The target is a transposase from Alphaproteobacteria, possibly only one domain of it; transposases are enzymes that move segments of DNA within genomes.

Target sequence: MLRRLLAQRLAQIERQVARVEATMHALVASDAEPVARLDILVSIPGISIASATALLADMPELGAITGKEAAALAGLAPMSRQSGQWQGQERIQGGRRAVRQALFMPTLCAIQHKSAARAKFEDLVQAGKPRKVAVTAVMRKLIVLANALLRDRLKWAPEPA

The binder is an antibody Fv, made of a heavy and a light variable domain. Residues are numbered sequentially along each chain, not by an antibody scheme.

Starting binder, heavy then light: VH: EVQLLESGGGLVQPGGSLRLSCAASGFTISGYAMSWVRQAPGKGLELVSDIKTKIRNYATYYSDSVKDRFTISRDDSKNTLYLQMNSLRAEDTAVYYCTVLLYYDGDYWGQGTLVTVSS VL: DIQLTQSPSSLSASVGDRVTITCRASQSLIDAFLNDLHWYQQKPGKAPKLLIYRASTLQSGVPSRFSGSGSGTDFTLTISSLQPEDFATYYCQHRGDDGATFGGGTKVEIK

Predicted complex (target, then binder):
């Protein structure tokens, strides 16, 4: 039962990836500028062609706005509830769900590797943040990073040894 | 070949005005934030002003030293950046550079235009 | 606002020397995993030229004797073996979404 469910899910994901890649390649292949933007985003560890294509499709203004605006449009800007009786943890409201969905797997991938993203995640968990809140915070940093790289027309470069 | 060419510098009396222009060629400025950076003789580099793109409603920044005296503008249809300088002072004497930062293709700086404010 | 302090303000060196220039920021320059600190070279009468961006990445066409290191608030530009064309003034720069700040510069002179 569980093995069959996982196999069905994997097959579904693979078909979705192939269809998205084919559609997005057809849409952008006629223009060199979209190809350059895809190359920049894919240079970020954990971001696939499918994720990069979805980000550009669902946030075409990416790279032309501020990092704060990009986070807000993705619904990743922290919202604080500050009242004497009700003090909750910061929560995410609004924004473009499709962008958050496109960032989720790249964020998990970035956290798994030795990286600044993993360090950020671990620091937040150590400070008592729920894991989902920590993932969302890293996700916010990734959209801000993507925005900065597109703004500057630069690929991600790993830190030197 | 990308080029940024500044013009409009010269000698002006304190309290006078000048308008600098920066003509870009080899690329279109419409997608890029543009800046003016100045360098007083024998001194370092100072950001004067910055102007964003149409998506950012052409939002502007001015250093405190020039705020309310200088006005940055751009005409994307003419591929040109401008700096209107009013109420000029001796401390505004500098070489003024037009610049756009492009890490992928390199950054671009003009050759600079000299503004001298002297009695 | 962010302030950048370069040290030394000038130095004298001979061809072949190892040269180290520092830049200290008044607050951390890390944003979204990027160290937004850049190094420029300027020769007299010329516009500045980008050498190193984001603390440690060499710009295309820059010789490998140039290197950058550091993170957060403390940054270093190193020239491993000074050449005659390297006598110039060096600036660090921070640039974010809403502005840029330059360090005061470091003049490297022939001894």
């Amino acid at each position: 039962m569980l093995r069959r469910l996982l196999a069905q899910r994997l097959a579904q994901i693979e078909r979705q990836v192939a269809r998205v890649e084919a559609t997005m390649h057809a849409l952008v292949a006629s223009d060199a500028e979209p190809v350059a933007r895809l190359d920049i985003l894919v240079s970020i560890p954990g971001i696939s062609i499918a994720s990069a294509t979805a980000l550009l499709a669902d946030m075409p203004e990416l790279g032309a706005i501020t990092g704060k605006e990009a986070a807000a449009l993705a619904g990743l800007a922290p919202m604080s509830r500050q009242s004497g009786q009700w003090q909750g943890q910061e929560r995410i409201q609004g924004g473009r769900r499709a962008v958050r969905q496109a960032l989720f797997m790249p964020t998990l991938c970035a956290i798994q590797h030795k990286s600044a993203a993993r360090a950020k995640f671990e620091d937040l968990v150590q400070a008592g943040k729920p894991r989902k809140v920590a993932v969302t915070a890293v996700m916010r940093k990734l959209i801000v990073l993507a925005n900065a790289l597109l703004r500057d027309r630069l690929k991600w470069a790993p830190e030197p040894a | 070949e990308v080029q940024l060419l500044e013009s409009g510098g010269g000698l002006v009396q304190p309290g006078g005005s000048l308008r600098l222009s920066c003509a870009a060629s080899g690329f279109t400025i419409s997608g890029y934030a543009m800046s003016w950076v100045r360098q007083a003789p024998g001194k370092g580099l100072e950001l004067v002003s910055d102007i964003k793109t149409k998506i950012r409603n052409y939002a502007t920044y001015y250093s405190d030293s020039v705020k309310d005296r200088f006005t940055i503008s751009r005409d994307d249809s003419k591929n040109t950046l401008y700096l209107q300088m009013n109420s000029l002072r001796a401390e505004d004497t500098a070489v003024y550079y037009c610049t756009v930062l492009l890490y992928y293709d390199g950054d671009y700086w003009g050759q600079g235009t000299l503004v001298t404010v002297s009695s | 606002d962010i302030q950048l302090t370069q040290s030394p303000s000038s130095l004298s060196a001979s061809v072949g020397d190892r040269v180290t220039i520092t830049c200290r920021a008044s607050q951390s320059l890390i944003d979204a995993f990027l160290n937004d600190l850049h190094w420029y070279q300027q020769k007299p009468g010329k516009a500045p030229k980008l050498l190193i961006y984001r603390a440690s990445t060499l710009q295309s066409g820059v010789p490998s004797r140039f290197s950058g290191s550091g993170s957060g608030t403390d940054f270093t530009l190193t020239i491993s073996s000074l050449q005659p064309e390297d006598f110039a003034t060096y600036y660090c720069q921070h640039r974010g979404d809403d502005g840029a700040t330059f360090g005061g510069g470091t003049k490297v002179e022939i001894k």

The site is mostly helical, with loops at its edges. It mixes charge (Glu33, Lys141, Arg151, Asp152, Arg153) with greasy surface (Ala116, Ala117, Leu145, Leu149, Leu154, Trp156). The heavy chain works mainly around Asp152 to Leu154, and the light chain covers the greasy helices and Arg151. Structures and binding effects alike are computed: presumably sensible guesses from a model, with nothing measured.

### Round 1: heavy Y103L with light F33Y

Heavy Tyr103, in CDR-H3, packs against target Asp152. Light Phe33, in CDR-L1, lies against Ala116, Ala117 and Lys141. This round changes both at once.

Under heavy Y103L plus light F33Y, predicted affinity for the target goes down sharply, and the running best stays the starting design. The model settles on no reliable pose, so there are no new contacts to interpret. The mutations come as a pair, so neither can be blamed alone.

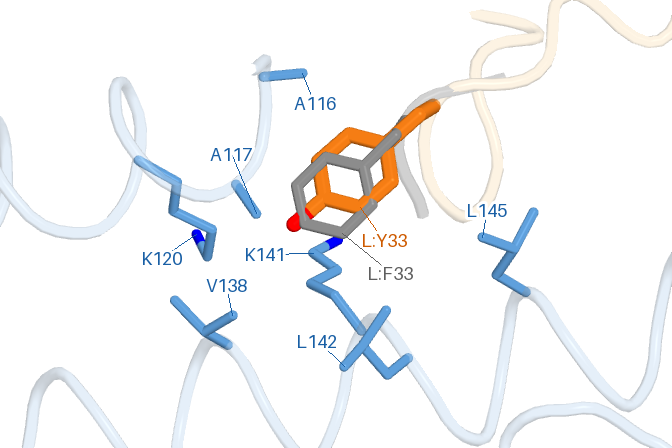
Light F33Y, old side chain gray and new one orange, with target residues including Ala116, Ala117 and Lys141 in blue. The close-ups each come from a single predicted structure, whose polar contacts are dashed; the discussion ignores those that don't recur across predictions.

### Round 2: heavy Y103G

The same CDR-H3 position changes alone, so the tyrosine packed on Asp152 becomes glycine, with no side chain at all.

Heavy Y103G is worth a look, because it is predicted to improve binding to the target. It is carried forward. Gly103 only grazes Asp152 and Arg153, and heavy Tyr104 next door loses its packing on Leu154. The contacts therefore don't explain the gain; perhaps the small residue relieves crowding in the loop.

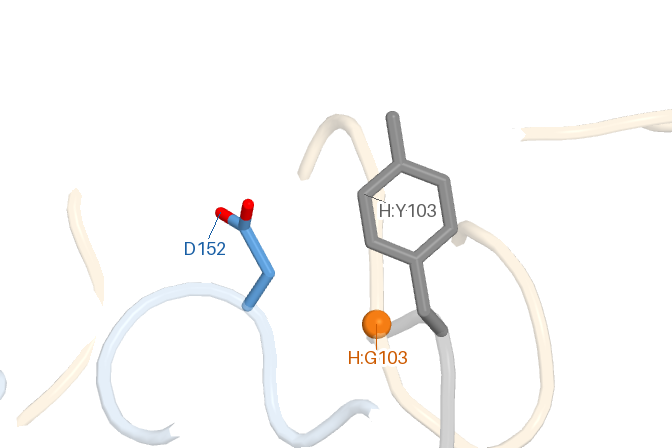
Heavy Y103G, with the old binder laid onto the new pose, beside target Asp152.

### Round 3: light D31E

Light Asp31, in CDR-L1, makes only slight contact with target Val144. The mutation to glutamate keeps the negative charge and lengthens the side chain.

The light D31E mutation boosts predicted affinity for the target, and it joins the running best. Glu31 now forms a salt bridge with Arg151, while heavy Tyr104 gives up its packing on Arg153. The likely reason is reach: the longer acid gets to a positive partner that the aspartate doesn't engage.

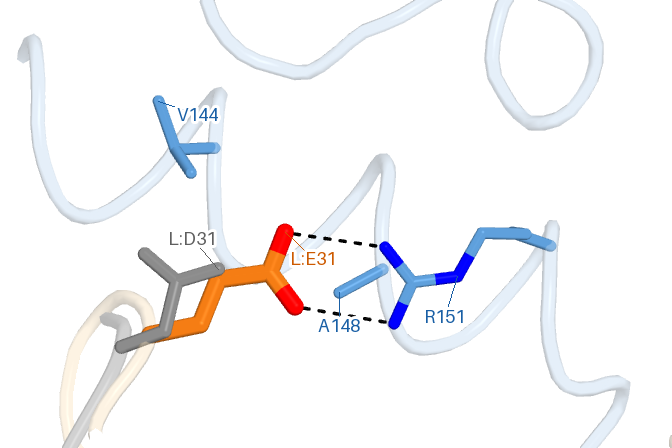
Light D31E, with target residues Val144, Ala148 and Arg151.

### Round 4: light T57V

Light Thr57, in CDR-L2, packs on target Ala157. Valine is similar in size but has no hydroxyl.

In terms of binding, light T57V is predicted to be neither a gain nor a loss relative to the running best, which stays as it is. Val57 packs on Ala157 just as the threonine does. Two side chains of similar size probably serve equally well against a small alanine.

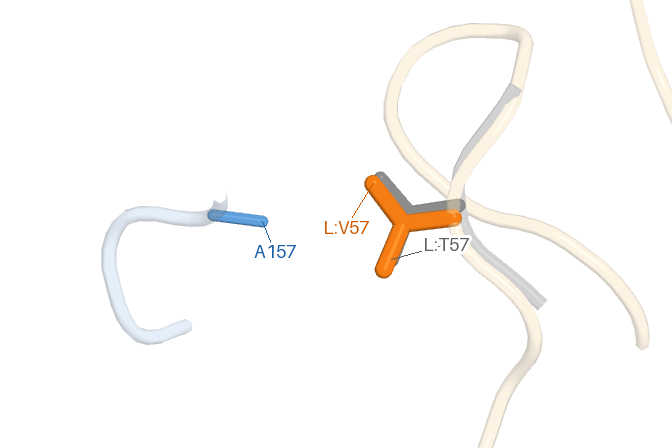
Light T57V, with target residue Ala157.

### Round 5: light R54Y with light R95K

Light Arg54, in CDR-L2, has mixed surroundings: a salt bridge with Asp152 and packing on Leu154, but also the like charge of Arg151 close by. Light Arg95, in CDR-L3, barely meets Arg151. The first becomes tyrosine, the second lysine.

Now, when it comes to light R54Y plus light R95K, predicted binding to the target gets much better, and both mutations are carried forward. Tyr54 packs on Leu149, Asp152 and Leu154 and hydrogen-bonds to Asp152. Lys95 forms a salt bridge with Asp152, though it sits near the like charge of Arg151. On the heavy chain, Leu102 and Tyr104 now pack on Leu154, and Gly103 gains a backbone-to-backbone hydrogen bond with Asp152; light Phe33 loses its packing on Lys120. Tyrosine plausibly suits this spot because it offers both an aromatic face and a polar group, but the pair shares the credit.

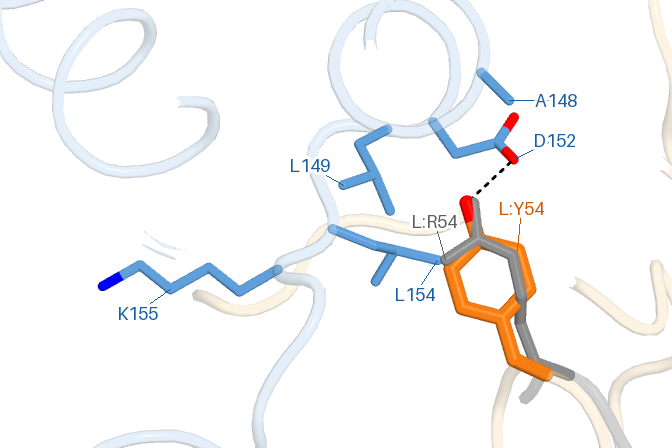
Light R54Y, with target residues including Leu149, Asp152 and Leu154.

### Round 6: light L34Y

Light Leu34, in CDR-L1, nestles against Leu145, Leu149 and Trp156, a greasy patch. Tyrosine is larger and carries a hydroxyl.

The light L34Y variant looks like a much worse binder than the running best, by prediction, so the leucine stays. Tyr34 still packs on Leu145 and Trp156, and adds Ala148 in place of Leu149. Light Tyr53 gains a hydrogen bond to the backbone of Lys155, and light Tyr54 packs on Trp156. Against that, light Glu31 loses its salt bridge with Arg151, light Ala32 its packing on Leu145, and heavy Tyr104 its packing on Leu154. The extra bulk probably disturbs its neighbours.

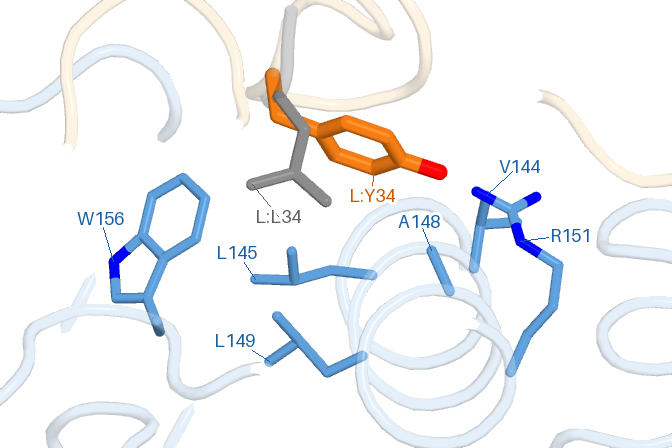
Light L34Y, with target residues including Leu145, Ala148, Leu149 and Trp156.

### Round 7: heavy Y32R

Heavy Tyr32, in CDR-H1, packs on target Arg153. Arginine brings a positive charge to the same place.

Under heavy Y32R, predicted affinity for the target holds steady, and the running best keeps its tyrosine. Arg32 forms a salt bridge with Glu33 and still packs on Arg153, whose like charge is now close; heavy Tyr104 also packs on Arg153. The attraction to one residue and the repulsion from the other may roughly cancel.

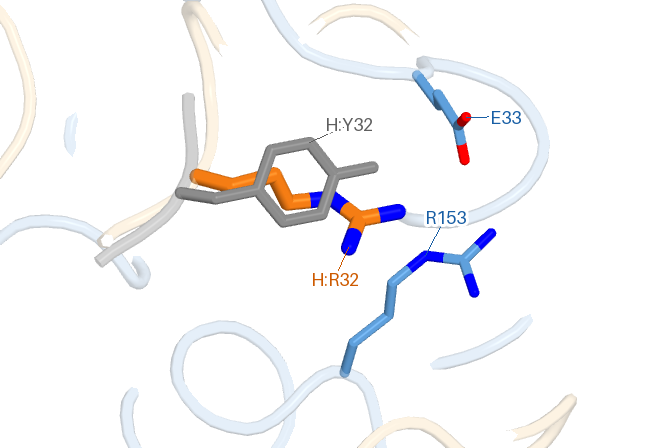
Heavy Y32R, with target residues Glu33 and Arg153.

### Round 8: heavy D105E with light F33L

Heavy Asp105, in CDR-H3, has no steady contact with the target. Light Phe33 now packs on Trp156 as well as Ala116, Ala117 and Lys141. The mutations are to glutamate and leucine.

The pair, heavy D105E and light F33L, is worth a look, because it is predicted to impair binding to the target. The running best is unchanged. Glu105 also finds no steady contact, and Leu33 keeps the two alanines and Lys141 but loses Trp156. The loss of an aromatic ring beside that tryptophan may matter, though the paired mutations leave this unproven.

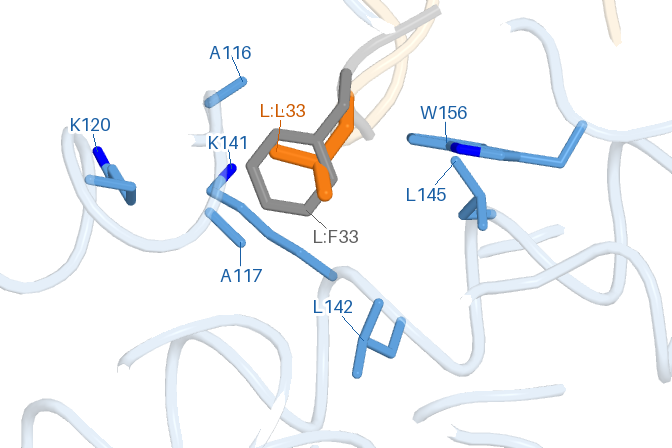
Light F33L, with target residues including Ala116, Ala117, Lys141 and Trp156.

### Round 9: light F33E

Phe33 changes again, this time alone. The ring that lies on Ala116, Ala117, Lys141 and Trp156 gives way to a negatively charged side chain.

The light F33E mutation compromises predicted affinity for the target, and the phenylalanine stays. Glu33 of the light chain packs on Lys141 and forms a salt bridge with it, but contact with both alanines and Trp156 is gone. Light Ala32 loses its packing on Lys141, and light Leu34 its packing on Trp156. Two gains, heavy Tyr104 hydrogen-bonding to Asp39 and light Ser56 packing on Pro160, don't make up for it. A charged group is probably a poor replacement for a greasy ring here, even with a lysine to pair with.

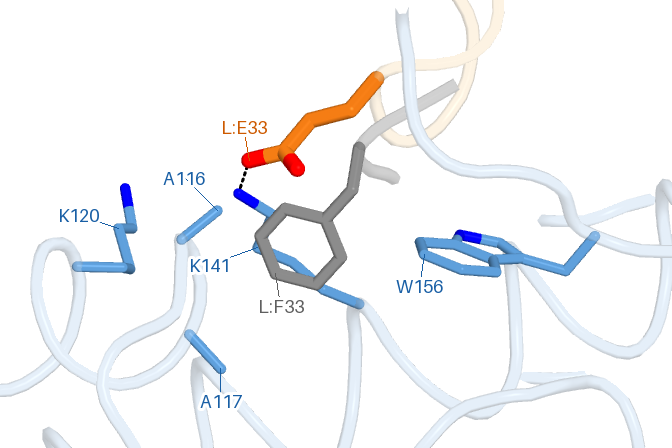
Light F33E, with target residues including Ala116, Ala117, Lys141 and Trp156.

### Round 10: light F33L with light Y53W

Leucine returns at light position 33, in place of the same ring. Alongside it, light Tyr53, a framework residue packed on Leu154, becomes the larger tryptophan.

In terms of binding, light F33L plus light Y53W is predicted to be a large step backward from the running best, which is kept. No trustworthy pose emerges, so the contacts can't explain the drop or divide it between the two mutations.

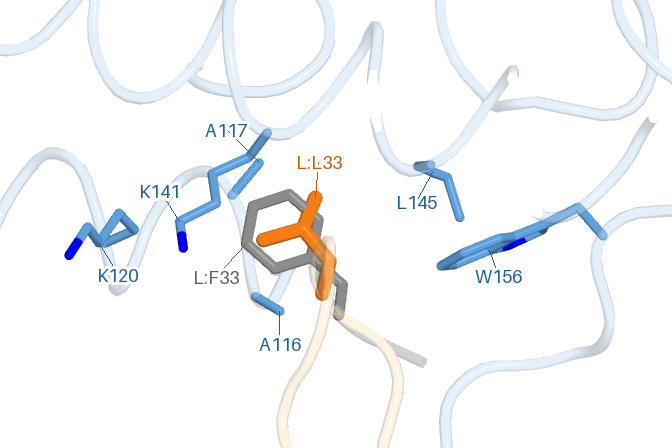
Light F33L, with target residues including Ala116, Ala117, Lys141 and Trp156.

### Round 11: heavy G103S with light G96F

Heavy Gly103 shares a backbone-to-backbone hydrogen bond with Asp152. Light Gly96, in CDR-L3, only brushes Arg151. They become serine and phenylalanine.

Now, when it comes to heavy G103S plus light G96F, predicted binding to the target gets worse, and both glycines stay. Ser103 merely skims Asp152, Arg153 and Leu154, without the backbone bond, and Phe96 has no steady contact. Heavy Arg56 gains a hydrogen bond to the backbone of Ala64, and heavy Tyr104 one to Asp39, while light Lys95 moves out of Arg151's like charge. Losing the backbone bond to Asp152 may be part of the cost, but the two mutations can't be separated.

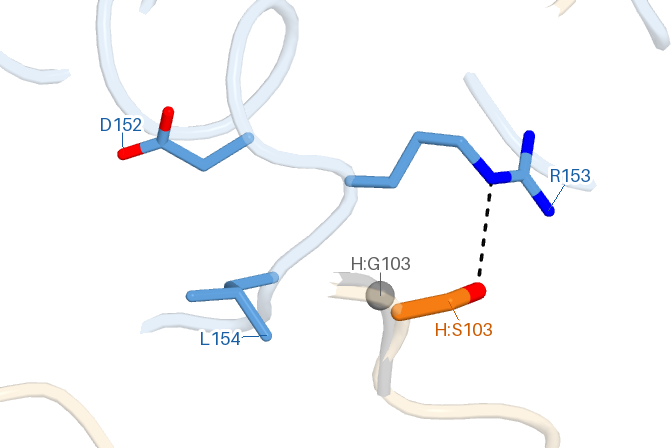
Heavy G103S, with target residues Asp152, Arg153 and Leu154.

### Round 12: heavy G106D with light Y54D

Heavy Gly106, in CDR-H3, lightly touches Arg153. Light Tyr54 packs on Leu149, Asp152 and Leu154 and hydrogen-bonds to Asp152. Both become aspartate.

The heavy G106D, light Y54D variant looks like a far worse binder than the running best, again by prediction, and neither mutation is kept. The model gives no dependable pose. One plausible factor is that an aspartate at light 54 would bring negative charge towards Asp152, but the pairing leaves the cause open.

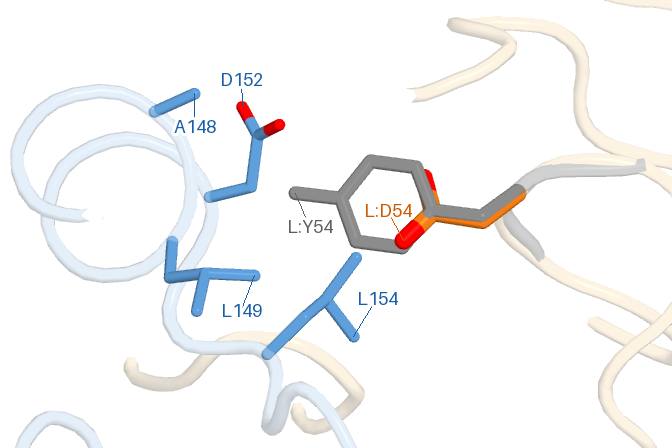
Light Y54D, laid onto the earlier design's pose, with target residues including Leu149, Asp152 and Leu154.

### Round 13: heavy G31F with light G96S

Heavy Gly31, in CDR-H1, just grazes target Glu33, and light Gly96 just grazes Arg151. The first becomes phenylalanine, the second serine.

Under heavy G31F plus light G96S, predicted affinity for the target goes down, and the running best stands. Phe31 packs on Glu33, and heavy Tyr104 gains a hydrogen bond to Asp39. Ser96 has no steady contact, and light Asp97 beside it loses its hydrogen bond to the backbone of Gly67. A greasy ring against a charged glutamate is probably a weak match, though either mutation could be responsible.

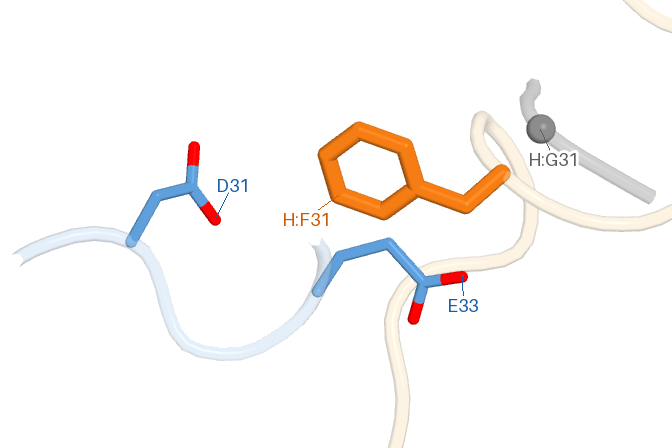
Heavy G31F, with target residues Asp31 and Glu33.

### Round 14: heavy L101K

Heavy Leu101, in CDR-H3, has only slight contact with Arg153. Lysine puts a positive charge there.

Heavy L101K is worth a look, because it is predicted to impair binding to the target, so the leucine remains. Lys101 does gain contacts, packing on Asp152 and making a hydrogen bond from its backbone to Arg153. Heavy Tyr32 also packs on and hydrogen-bonds to Glu33, and heavy Tyr104 packs on Ala36. But heavy Leu102 loses its packing on Asp152 and Leu154, and heavy Gly103 loses its backbone bond with Asp152. The lysine's attraction to Asp152 may come at its neighbours' expense.

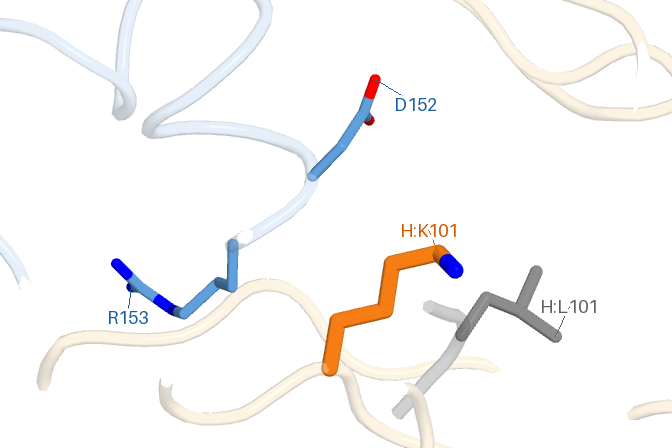
Heavy L101K, with the old binder laid onto the new pose, beside target residues Asp152 and Arg153.

### The best design and what the target wants

The overall best is the design from round 5, carrying heavy Y103G and light D31E, R54Y and R95K. It is predicted to bind far better than the starting design.

Final binder, heavy then light: VH: EVQLLESGGGLVQPGGSLRLSCAASGFTISGYAMSWVRQAPGKGLELVSDIKTKIRNYATYYSDSVKDRFTISRDDSKNTLYLQMNSLRAEDTAVYYCTVLLGYDGDYWGQGTLVTVSS VL: DIQLTQSPSSLSASVGDRVTITCRASQSLIEAFLNDLHWYQQKPGKAPKLLIYYASTLQSGVPSRFSGSGSGTDFTLTISSLQPEDFATYYCQHKGDDGATFGGGTKVEIK

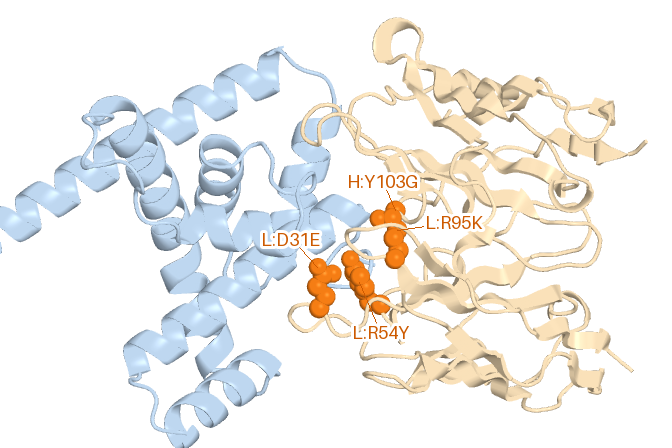
The whole final complex, target pale blue and binder pale orange, with the side chains that differ from the start as orange spheres.

The predictions favor a greasy light-chain core. Position 33 wants an aromatic, non-polar ring against Ala116, Ala117, Lys141 and Trp156: glutamate alone does worse, and leucine and tyrosine appear only in losing pairs. Position 34 favors leucine over the bulkier tyrosine.

Around that core, charge needs the right partner. Light position 31 favors a glutamate long enough to reach Arg151. Tyrosine at 54 and lysine at 95, both engaging Asp152, are favored as a pair, with their separate shares unknown; aspartate at 54 fares badly, but only in company.

In CDR-H3, heavy position 103 favors glycine over tyrosine, and serine there loses only as part of a pair. Leucine is favored over lysine at 101, where the change costs neighbouring contacts with Asp152 and Leu154. Heavy 32 tolerates tyrosine or arginine, and light 57 threonine or valine.

What to avoid, then, is a charge in the greasy core, extra bulk at light 34, and any new contact that costs the established ones around Asp152 and Leu154. Replacing the glycines at heavy 31 and light 96 also looks unpromising, though those mutations were never tested alone.